Designing an antibody Fv against an archaeal ferredoxin

The target was ferredoxin from a Thermoprotei archaeon: MPEYKVIVDREVCIACRLAPALCPEVFESDNYGKTIVKEEFRVKQDGKYSEGIIGDDLLECVQRAAKNCPVQAIKIEKIEF

The starting Fv, numbered sequentially along each chain, was: VH: EVQLVESGGGLVQPGGSLRLSCAASGYTYTYYYINWVRQAPGKGLEWVGDILLDVGATNYNQNFKDRFTISRDKSKNTAYLQMNSLRAEDTAVYYCARSDYWIGDKFALVYWGQGTLVTVSS VL: DIQMTQSPSSLSASVGDRVTITCRASESITRGDYTLLNWFQQKPGKAPKLLIYSASKLQSGVPSRFSGSGSGTDFTLTISSLQPEDFATYYCHQTLGLRWAFGQGTKVEIK

The predicted pose of the binder on its target:
Amino acid sequence: MPEYKVIVDREVCIACRLAPALCPEVFESDNYGKTIVKEEFRVKQDGKYSEGIIGDDLLECVQRAAKNCPVQAIKIEKIEF
Amino acid sequence: EVQLVESGGGLVQPGGSLRLSCAASGYTYTYYYINWVRQAPGKGLEWVGDILLDVGATNYNQNFKDRFTISRDKSKNTAYLQMNSLRAEDTAVYYCARSDYWIGDKFALVYWGQGTLVTVSS
Amino acid sequence: DIQMTQSPSSLSASVGDRVTITCRASESITRGDYTLLNWFQQKPGKAPKLLIYSASKLQSGVPSRFSGSGSGTDFTLTISSLQPEDFATYYCHQTLGLRWAFGQGTKVEIK
Repeated sequence: MPEYKVIVDREVCIACRLAPALCPEVFESDNYGKTIVKEEFRVKQDGKYSEGIIGDDLLECVQRAAKNCPVQAIKIEKIEF
Repeated sequence: EVQLVESGGGLVQPGGSLRLSCAASGYTYTYYYINWVRQAPGKGLEWVGDILLDVGATNYNQNFKDRFTISRDKSKNTAYLQMNSLRAEDTAVYYCARSDYWIGDKFALVYWGQGTLVTVSS
Repeated sequence: DIQMTQSPSSLSASVGDRVTITCRASESITRGDYTLLNWFQQKPGKAPKLLIYSASKLQSGVPSRFSGSGSGTDFTLTISSLQPEDFATYYCHQTLGLRWAFGQGTKVEIK
């Protein structure tokens, strides 16, 4: 099954709250309203990035969140073997 | 163009309830927030909360979260502010205002309604 | 919460004067290339009107005598030559995060 890396750039994020609203299965808001990847998918988080891995079944939801982010804070990378 | 019209203000006794409406019209993007902002007589602006109209996701000023609820009817392009357990200090003009997520860094309250007065008095 | 503090709370000025109003955020509201700080004008009995967005960008239809500057925590609204219609109350407003906040306002009165 294809897997995808989801990267939220927390320095660019303006806390518009669209990603948690459009794809609540994968995204949530931190204490400052910035988008982060939910703990169940999260593989890395620091002051600059929140990163996670999702399956193909969540790709469309994540793509919708990324596409609608007004500041392009969300990147999606296909994981290759 | 984009217009916002508040309604539902009036006189209410302490402890009462009131529901305000904000009807939006005009061309819009899919995703935008309707904000409630109040202004007590002679005072500054106070943000109450907002709602992402398409999805219904809400966010509140924590001072109001226990007594105020924001909701919407997507088919009517209308947001609501339900105010419960009203007190004299809730007397204010209540505005709705709209922010769109469009173009880059312009996340600002560009469109405002005329305001609706709520008076809480015996 | 990010608190917004305006200075002064009020001022008196004459037509033609240069007027400067400041706004300070309790923590930086600049993120990358973005600063979500807006300025509003409000006249009695009217809804607020957007003047400046993104700290320094002039809203459509707003006269060029209005300008904004600043980044991080310190911001300035300038009226280069005050006109009779500019006597109003001015608010800064930050739209970063979950808890949007207005400054307390600055009233500009005729001397």

All structures and effects described here were computed from models of the binding interface, and none was measured.

The first mutant, light-chain L96P in CDR-L3, was predicted to be beneficial. The starting Fv could not be placed reliably on the target, whereas the mutant docked with its new proline against target loop residues I14 and C16. Proline restricts the backbone while offering a compact nonpolar surface, so it may have held CDR-L3 in a shape that suited this loop. The mutant became the working design.

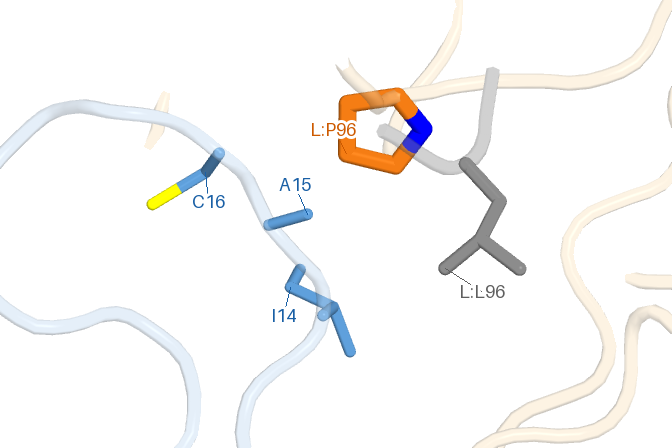
Light-chain L96P near target I14, A15 and C16, with the old binder superimposed on the new pose, the old side chain gray, the new one orange and target residues blue. The close-ups each come from a single predicted structure, whose polar contacts are dashed; some don't hold up in repeat predictions, and the text doesn't count them.

Heavy-chain Y101F + W102P in CDR-H3, combined with light-chain P96V, ranked far worse. In the working design, heavy-chain Y101 lay against target C16 and P70, and heavy-chain W102 only grazed P70. The mutant had no dependable pose. Removing a proline from one loop and adding one to another could have reshaped both, but no single change could be blamed.

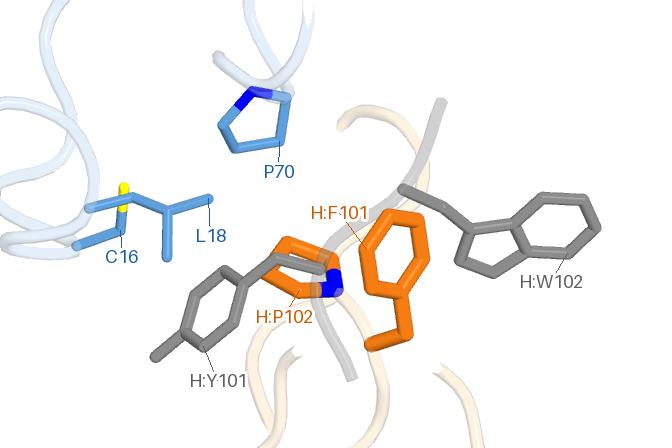
Heavy-chain Y101F + W102P beside target C16, L18 and P70.

Heavy-chain D50A + light-chain P96S was also far less likely to bind, by the model. Heavy-chain D50 in CDR-H2 had formed a salt bridge with target R17, which alanine cannot do, and serine lacks the ring that had met target I14 and C16. Either loss might explain why the model found no convincing placement.

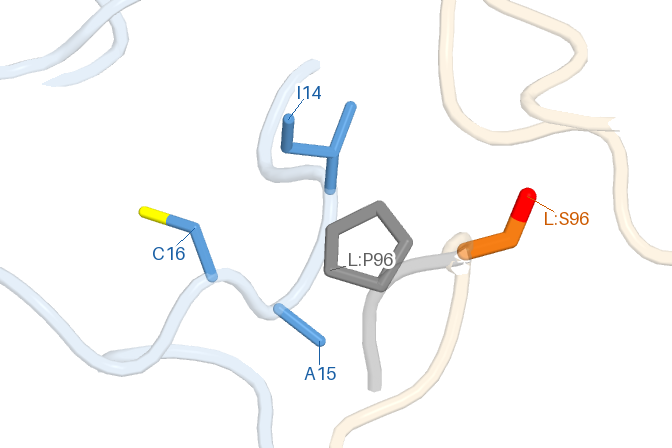
Light-chain P96S near target I14, A15 and C16, with the mutant laid onto the earlier pose.

Heavy-chain N59Y + I103P ranked better. In CDR-H2, tyrosine kept the contact that asparagine had made with target R17, and an aromatic face is a good partner for arginine. In CDR-H3, isoleucine had only brushed target P70 and Q72, while proline settled against P70. Either change could have outweighed the loss of a hydrogen bond from the light-chain G97 backbone to target R17. Both entered the working design.

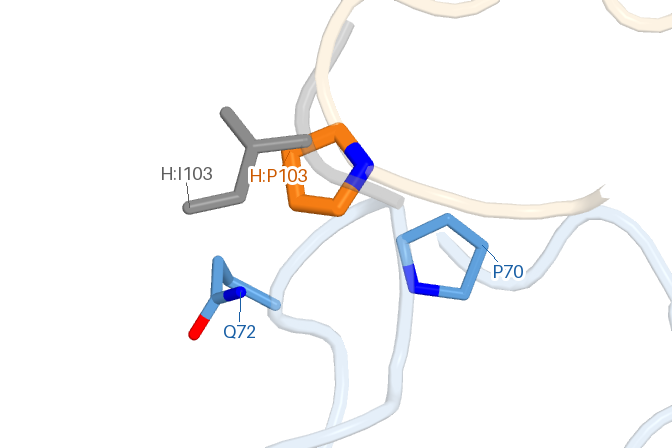
Heavy-chain I103P beside target P70 and Q72.

Heavy-chain K106P, in CDR-H3, was predicted to be strongly deleterious. The lysine had made no lasting contact, and the proline reached target I14 and P70, but its neighbors shifted. Heavy-chain F107 left those same two residues for target C16, heavy-chain Y101 lost C16, and heavy-chain W102 moved against target N68 and P70. The new contacts apparently did not make up for displacing the aromatic side chains.

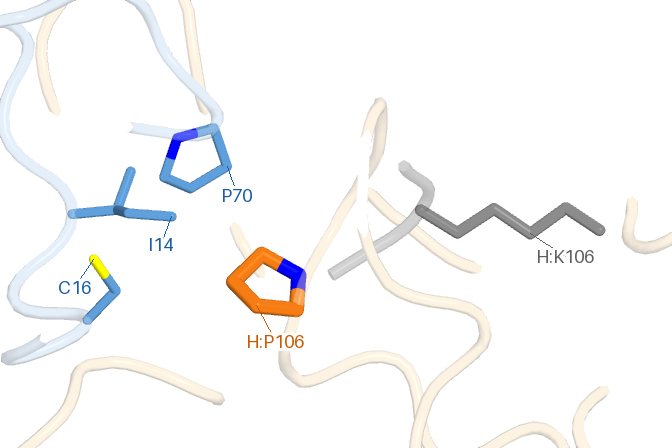
Heavy-chain K106P with target I14, C16 and P70, the old binder superimposed on the new pose.

The pair heavy-chain Y101F + K106P ranked worse than the working design, though by less than K106P alone. The phenylalanine kept target P70 but exchanged C16 for L18, and the new proline touched target I14. Heavy-chain F107 gained target C16, while heavy-chain P103 lost P70. Removing the tyrosine hydroxyl seemed to soften the cost of a rearranged loop without cancelling it.

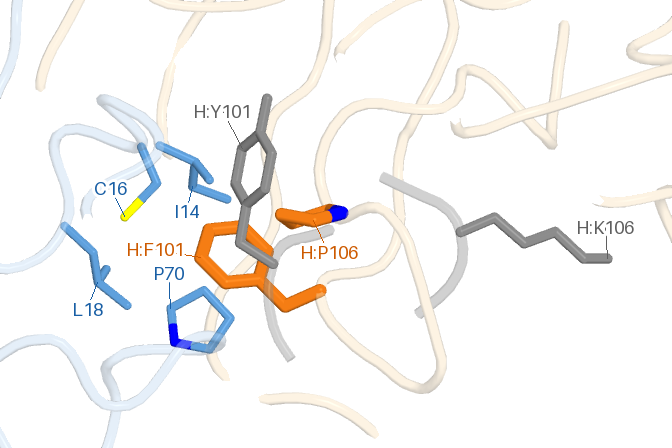
Heavy-chain Y101F + K106P among target I14, C16, L18 and P70.

Light-chain L98H, in CDR-L3, made binding less likely in the model. Leucine had touched target R17, Y32 and G33, and the more polar histidine retained only Y32 and G33. Heavy-chain P103 also came away from target P70, so the cost may have arisen partly outside the changed loop.

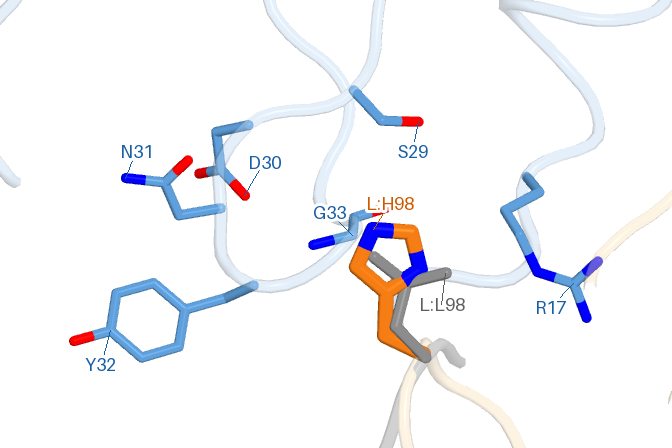
Light-chain L98H near target R17, Y32 and G33.

Heavy-chain Y59F + W102S together with light-chain L98H was predicted to be beneficial. Phenylalanine stayed against target R17, suggesting that the ring did not need a hydroxyl there. Serine grazed target P70 much as the bulky tryptophan had, the histidine made no persistent contact, and heavy-chain A57 in CDR-H2 gained a contact with target helix residue A21. Because L98H alone had been deleterious, the gain probably came from the heavy-chain changes or from the combination. All three were carried into the working design.

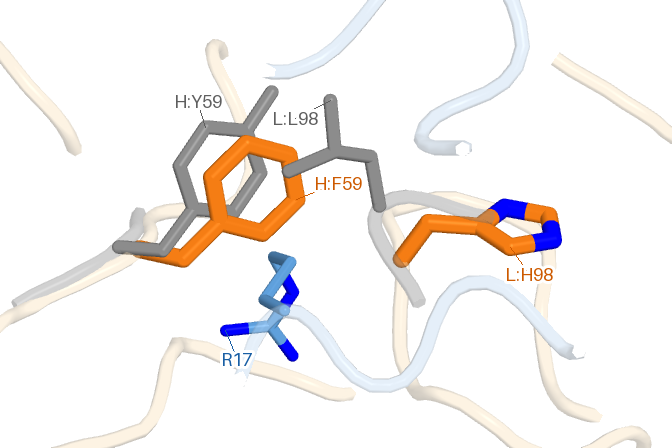
Light-chain L98H + heavy-chain Y59F around target R17, with the old binder superimposed on the new pose.

Heavy-chain Y33E with light-chain L36H + G97V ranked far worse. Heavy-chain Y33 in CDR-H1 had hydrogen-bonded to the backbone of target C16 and R17 and rested against L18, whereas glutamate made no steady contact. In CDR-L1, histidine replaced leucine's nonpolar contact with target I14 by a hydrogen bond to its backbone, and the CDR-L3 valine only skimmed target Y32 and G33. Heavy-chain Y101 left target I14 and took over some of the missing tyrosine's contacts, while light-chain G32 and Y34 lost target E11 and V71, respectively. The disturbance thus involved both chains.

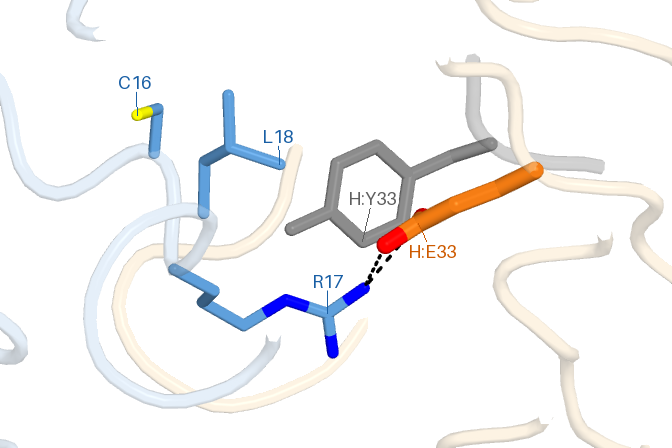
Heavy-chain Y33E beside target C16, R17 and L18.

For heavy-chain D100S with light-chain R31Y + L36F, the predicted effect was strongly deleterious. Neither aspartate nor serine at the CDR-H3 position held a contact with the target. In CDR-L1, the tyrosine still met target I14 and K34, and the phenylalanine still met I14. Elsewhere, light-chain H98 gained target Y32, but heavy-chain P103 lost target P70 and light-chain P96 lost its contact, by then with target A15. The contacts at the changed positions did not explain so large a drop.

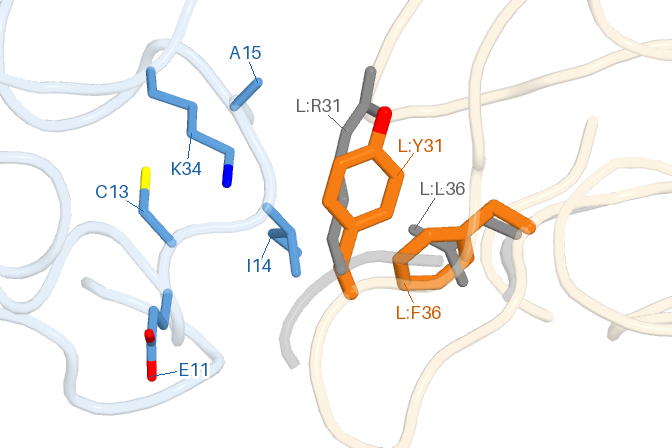
Light-chain R31Y + L36F near target E11, I14, A15 and K34.

Heavy-chain P103I + light-chain P96V was far less likely to bind, according to the model. The two prolines had rested on target P70 and A15, respectively, and without them no reliable pose emerged. Isoleucine and valine are nonpolar too, which suggested that ring shape or backbone restraint mattered at one or both positions.

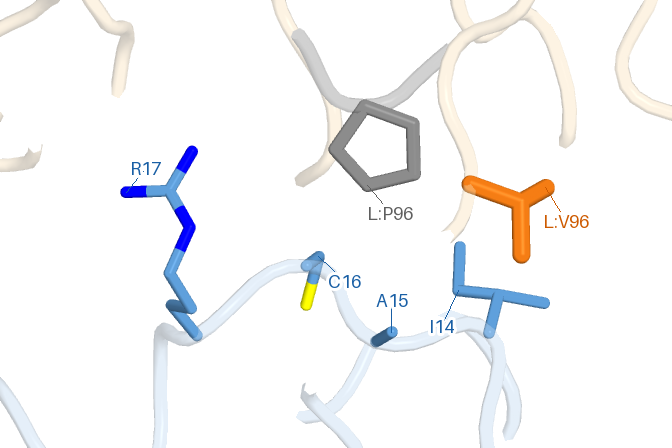
Light-chain P96V near target I14, A15, C16 and R17, with the mutant laid onto the earlier pose.

Heavy-chain Y31H + P103G with light-chain G97L ranked much worse. Heavy-chain Y31 in CDR-H1 had lain against target helix residues L22 and N68, heavy-chain P103 had met target P70, and light-chain G97 had no regular partner. The mutant could not be docked with confidence. A smaller ring, a looser CDR-H3 and a bulkier CDR-L3 were all possible causes.

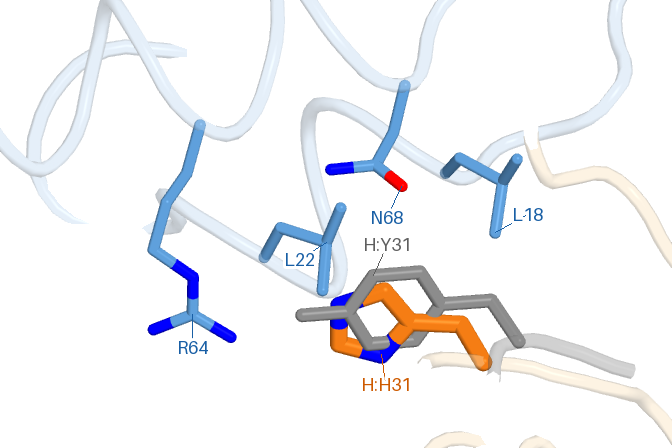
Heavy-chain Y31H beside target L18, L22, R64 and N68.

The model judged heavy-chain Y33F + F59N strongly deleterious. The new phenylalanine lay against target R17 and L18 but had no hydroxyl to bond with the backbone of C16 and R17. Asparagine still touched target R17, though without an aromatic face. Both positions stayed in contact, so the kind of interaction probably mattered, but their separate costs were unknown.

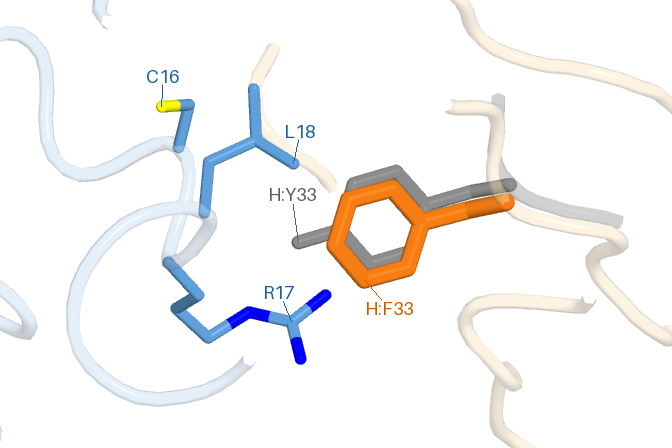
Heavy-chain Y33F with target C16, R17 and L18.

Heavy-chain P103Y with light-chain G32L + G97A ranked far below the working design and yielded no trustworthy pose. Light-chain G32 in CDR-L1 had made a backbone-to-backbone hydrogen bond with target E11, a close approach that leucine might obstruct. The mutant also lost the proline against target P70 and added a methyl group at a CDR-L3 position with no stable contact, so the cause remained uncertain.

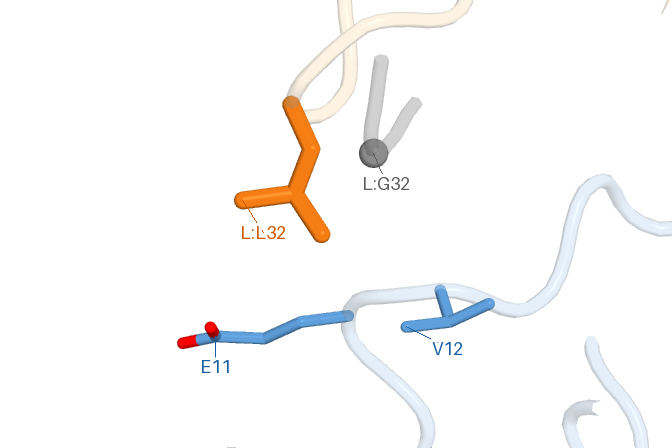
Light-chain G32L near target E11 and V12.

Light-chain P96E on its own was predicted to be strongly deleterious. Glutamate traded the proline's contact with target A15 for a salt bridge to K34, on a target strand, and light-chain H98 gained target R17. However, light-chain G32 lost its bond to target E11, light-chain Y34 lost target I14, and heavy-chain A57 lost target A21. The proline appeared to support the fit of the wider interface in a way that a charge pair could not replace.

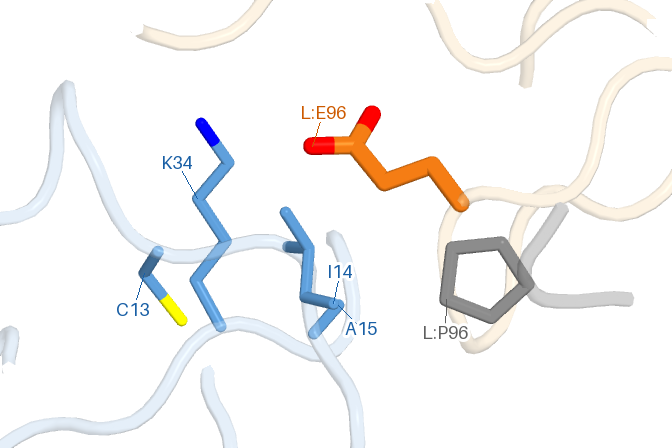
Light-chain P96E with target C13, I14, A15 and K34, the old binder superimposed on the new pose.

Heavy-chain F107Y + light-chain G32S ranked worse. The CDR-H3 tyrosine kept the phenylalanine's contacts with target I14 and P70, and serine still hydrogen-bonded to the backbone of target E11. A hydroxyl may have been unwelcome on the nonpolar patch, or glycine may have suited CDR-L1 better, but the contacts did not settle the question.

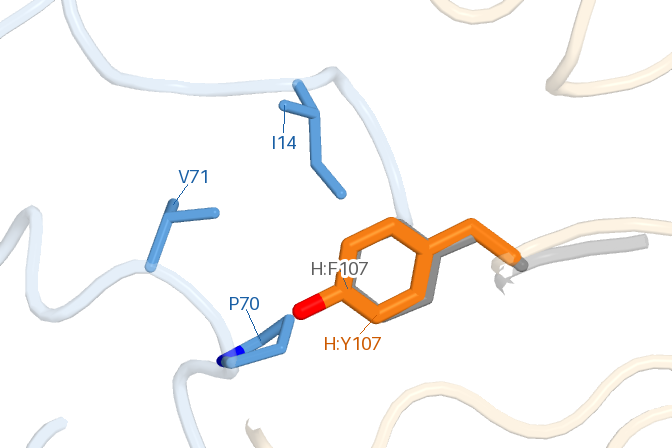
Heavy-chain F107Y beside target I14, P70 and V71.

Heavy-chain Y33E alone was far less likely to bind, by the model, and had no well-defined pose. This change was therefore sufficient for a large loss without the light-chain changes that had accompanied it earlier. Despite the nearby positive charge of target R17, glutamate apparently could not replace a side chain that both covered target L18 and donated a hydrogen bond to the target backbone.

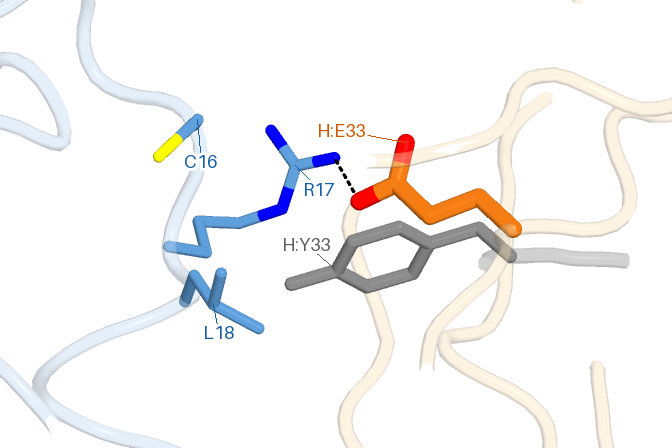
Heavy-chain Y33E near target C16, R17 and L18.

Heavy-chain F107N ranked far worse. The small polar side chain held neither target I14 nor P70, and heavy-chain A57, heavy-chain P103 and light-chain P96 lost target A21, P70 and A15, respectively. New contacts formed, including hydrogen bonds from heavy-chain Y29 to target N68 and from light-chain G97 to the target A15 backbone. They did not compensate, suggesting that the aromatic ring had helped seat the whole Fv.

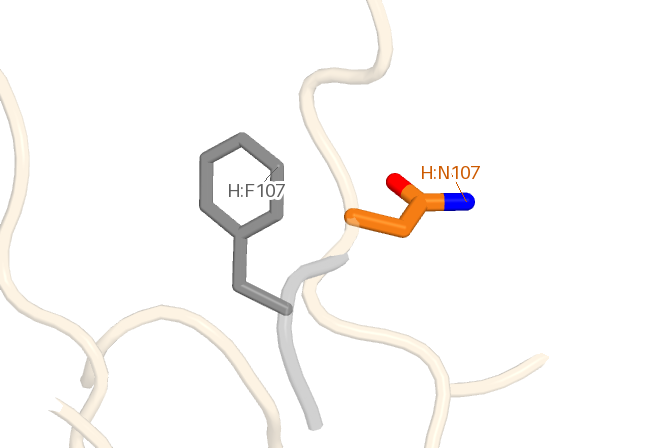
Heavy-chain F107N, with the old binder superimposed on the new pose and no target residue close enough to be drawn.

The best design overall carried heavy-chain N59F + W102S + I103P and light-chain L96P + L98H. It ranked far better than the start, although its interface was predicted with only moderate confidence.

Its sequence was: VH: EVQLVESGGGLVQPGGSLRLSCAASGYTYTYYYINWVRQAPGKGLEWVGDILLDVGATFYNQNFKDRFTISRDKSKNTAYLQMNSLRAEDTAVYYCARSDYSPGDKFALVYWGQGTLVTVSS VL: DIQMTQSPSSLSASVGDRVTITCRASESITRGDYTLLNWFQQKPGKAPKLLIYSASKLQSGVPSRFSGSGSGTDFTLTISSLQPEDFATYYCHQTPGHRWAFGQGTKVEIK

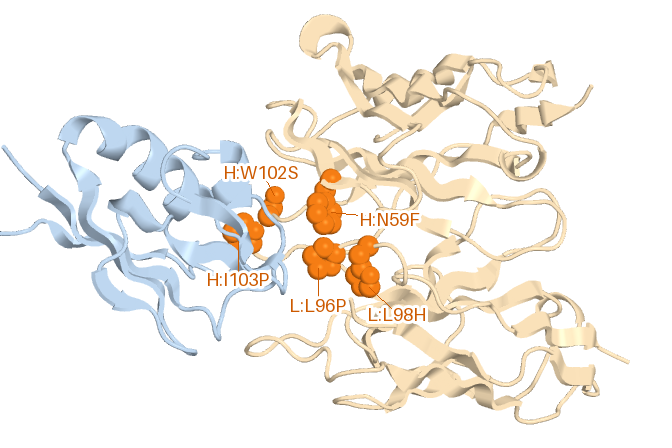
The whole final complex, with the target pale blue, the binder pale orange and side chains that differ from the start shown as orange spheres.

The predictions favored a binder that surrounded the target's I14 to L18 segment and covered nearby P70. Target I14 and P70 called for nonpolar surfaces. Heavy-chain Y101 and F107 reached both, heavy-chain P103 met P70, and light-chain R31, Y34 and L36 gathered around I14. Target R17 was best served by an acidic partner at heavy-chain 50, an aromatic ring at heavy-chain 59 and a tyrosine at heavy-chain 33 that bonded to its backbone. At the edges, heavy-chain Y31, L52 and A57 lay along the target's helical residues, and light-chain G32 bonded to target E11.

Single changes gave the clearest support to proline at light-chain 96, tyrosine at heavy-chain 33 and phenylalanine at heavy-chain 107, while the other preferences rested on combined changes or on contacts alone. The predictions disfavored glutamate at light-chain 96 or heavy-chain 33, asparagine at heavy-chain 107 and proline at heavy-chain 106. More generally, they disfavored gaining a new contact, even a salt bridge, at the cost of the fit around target I14, R17 and P70.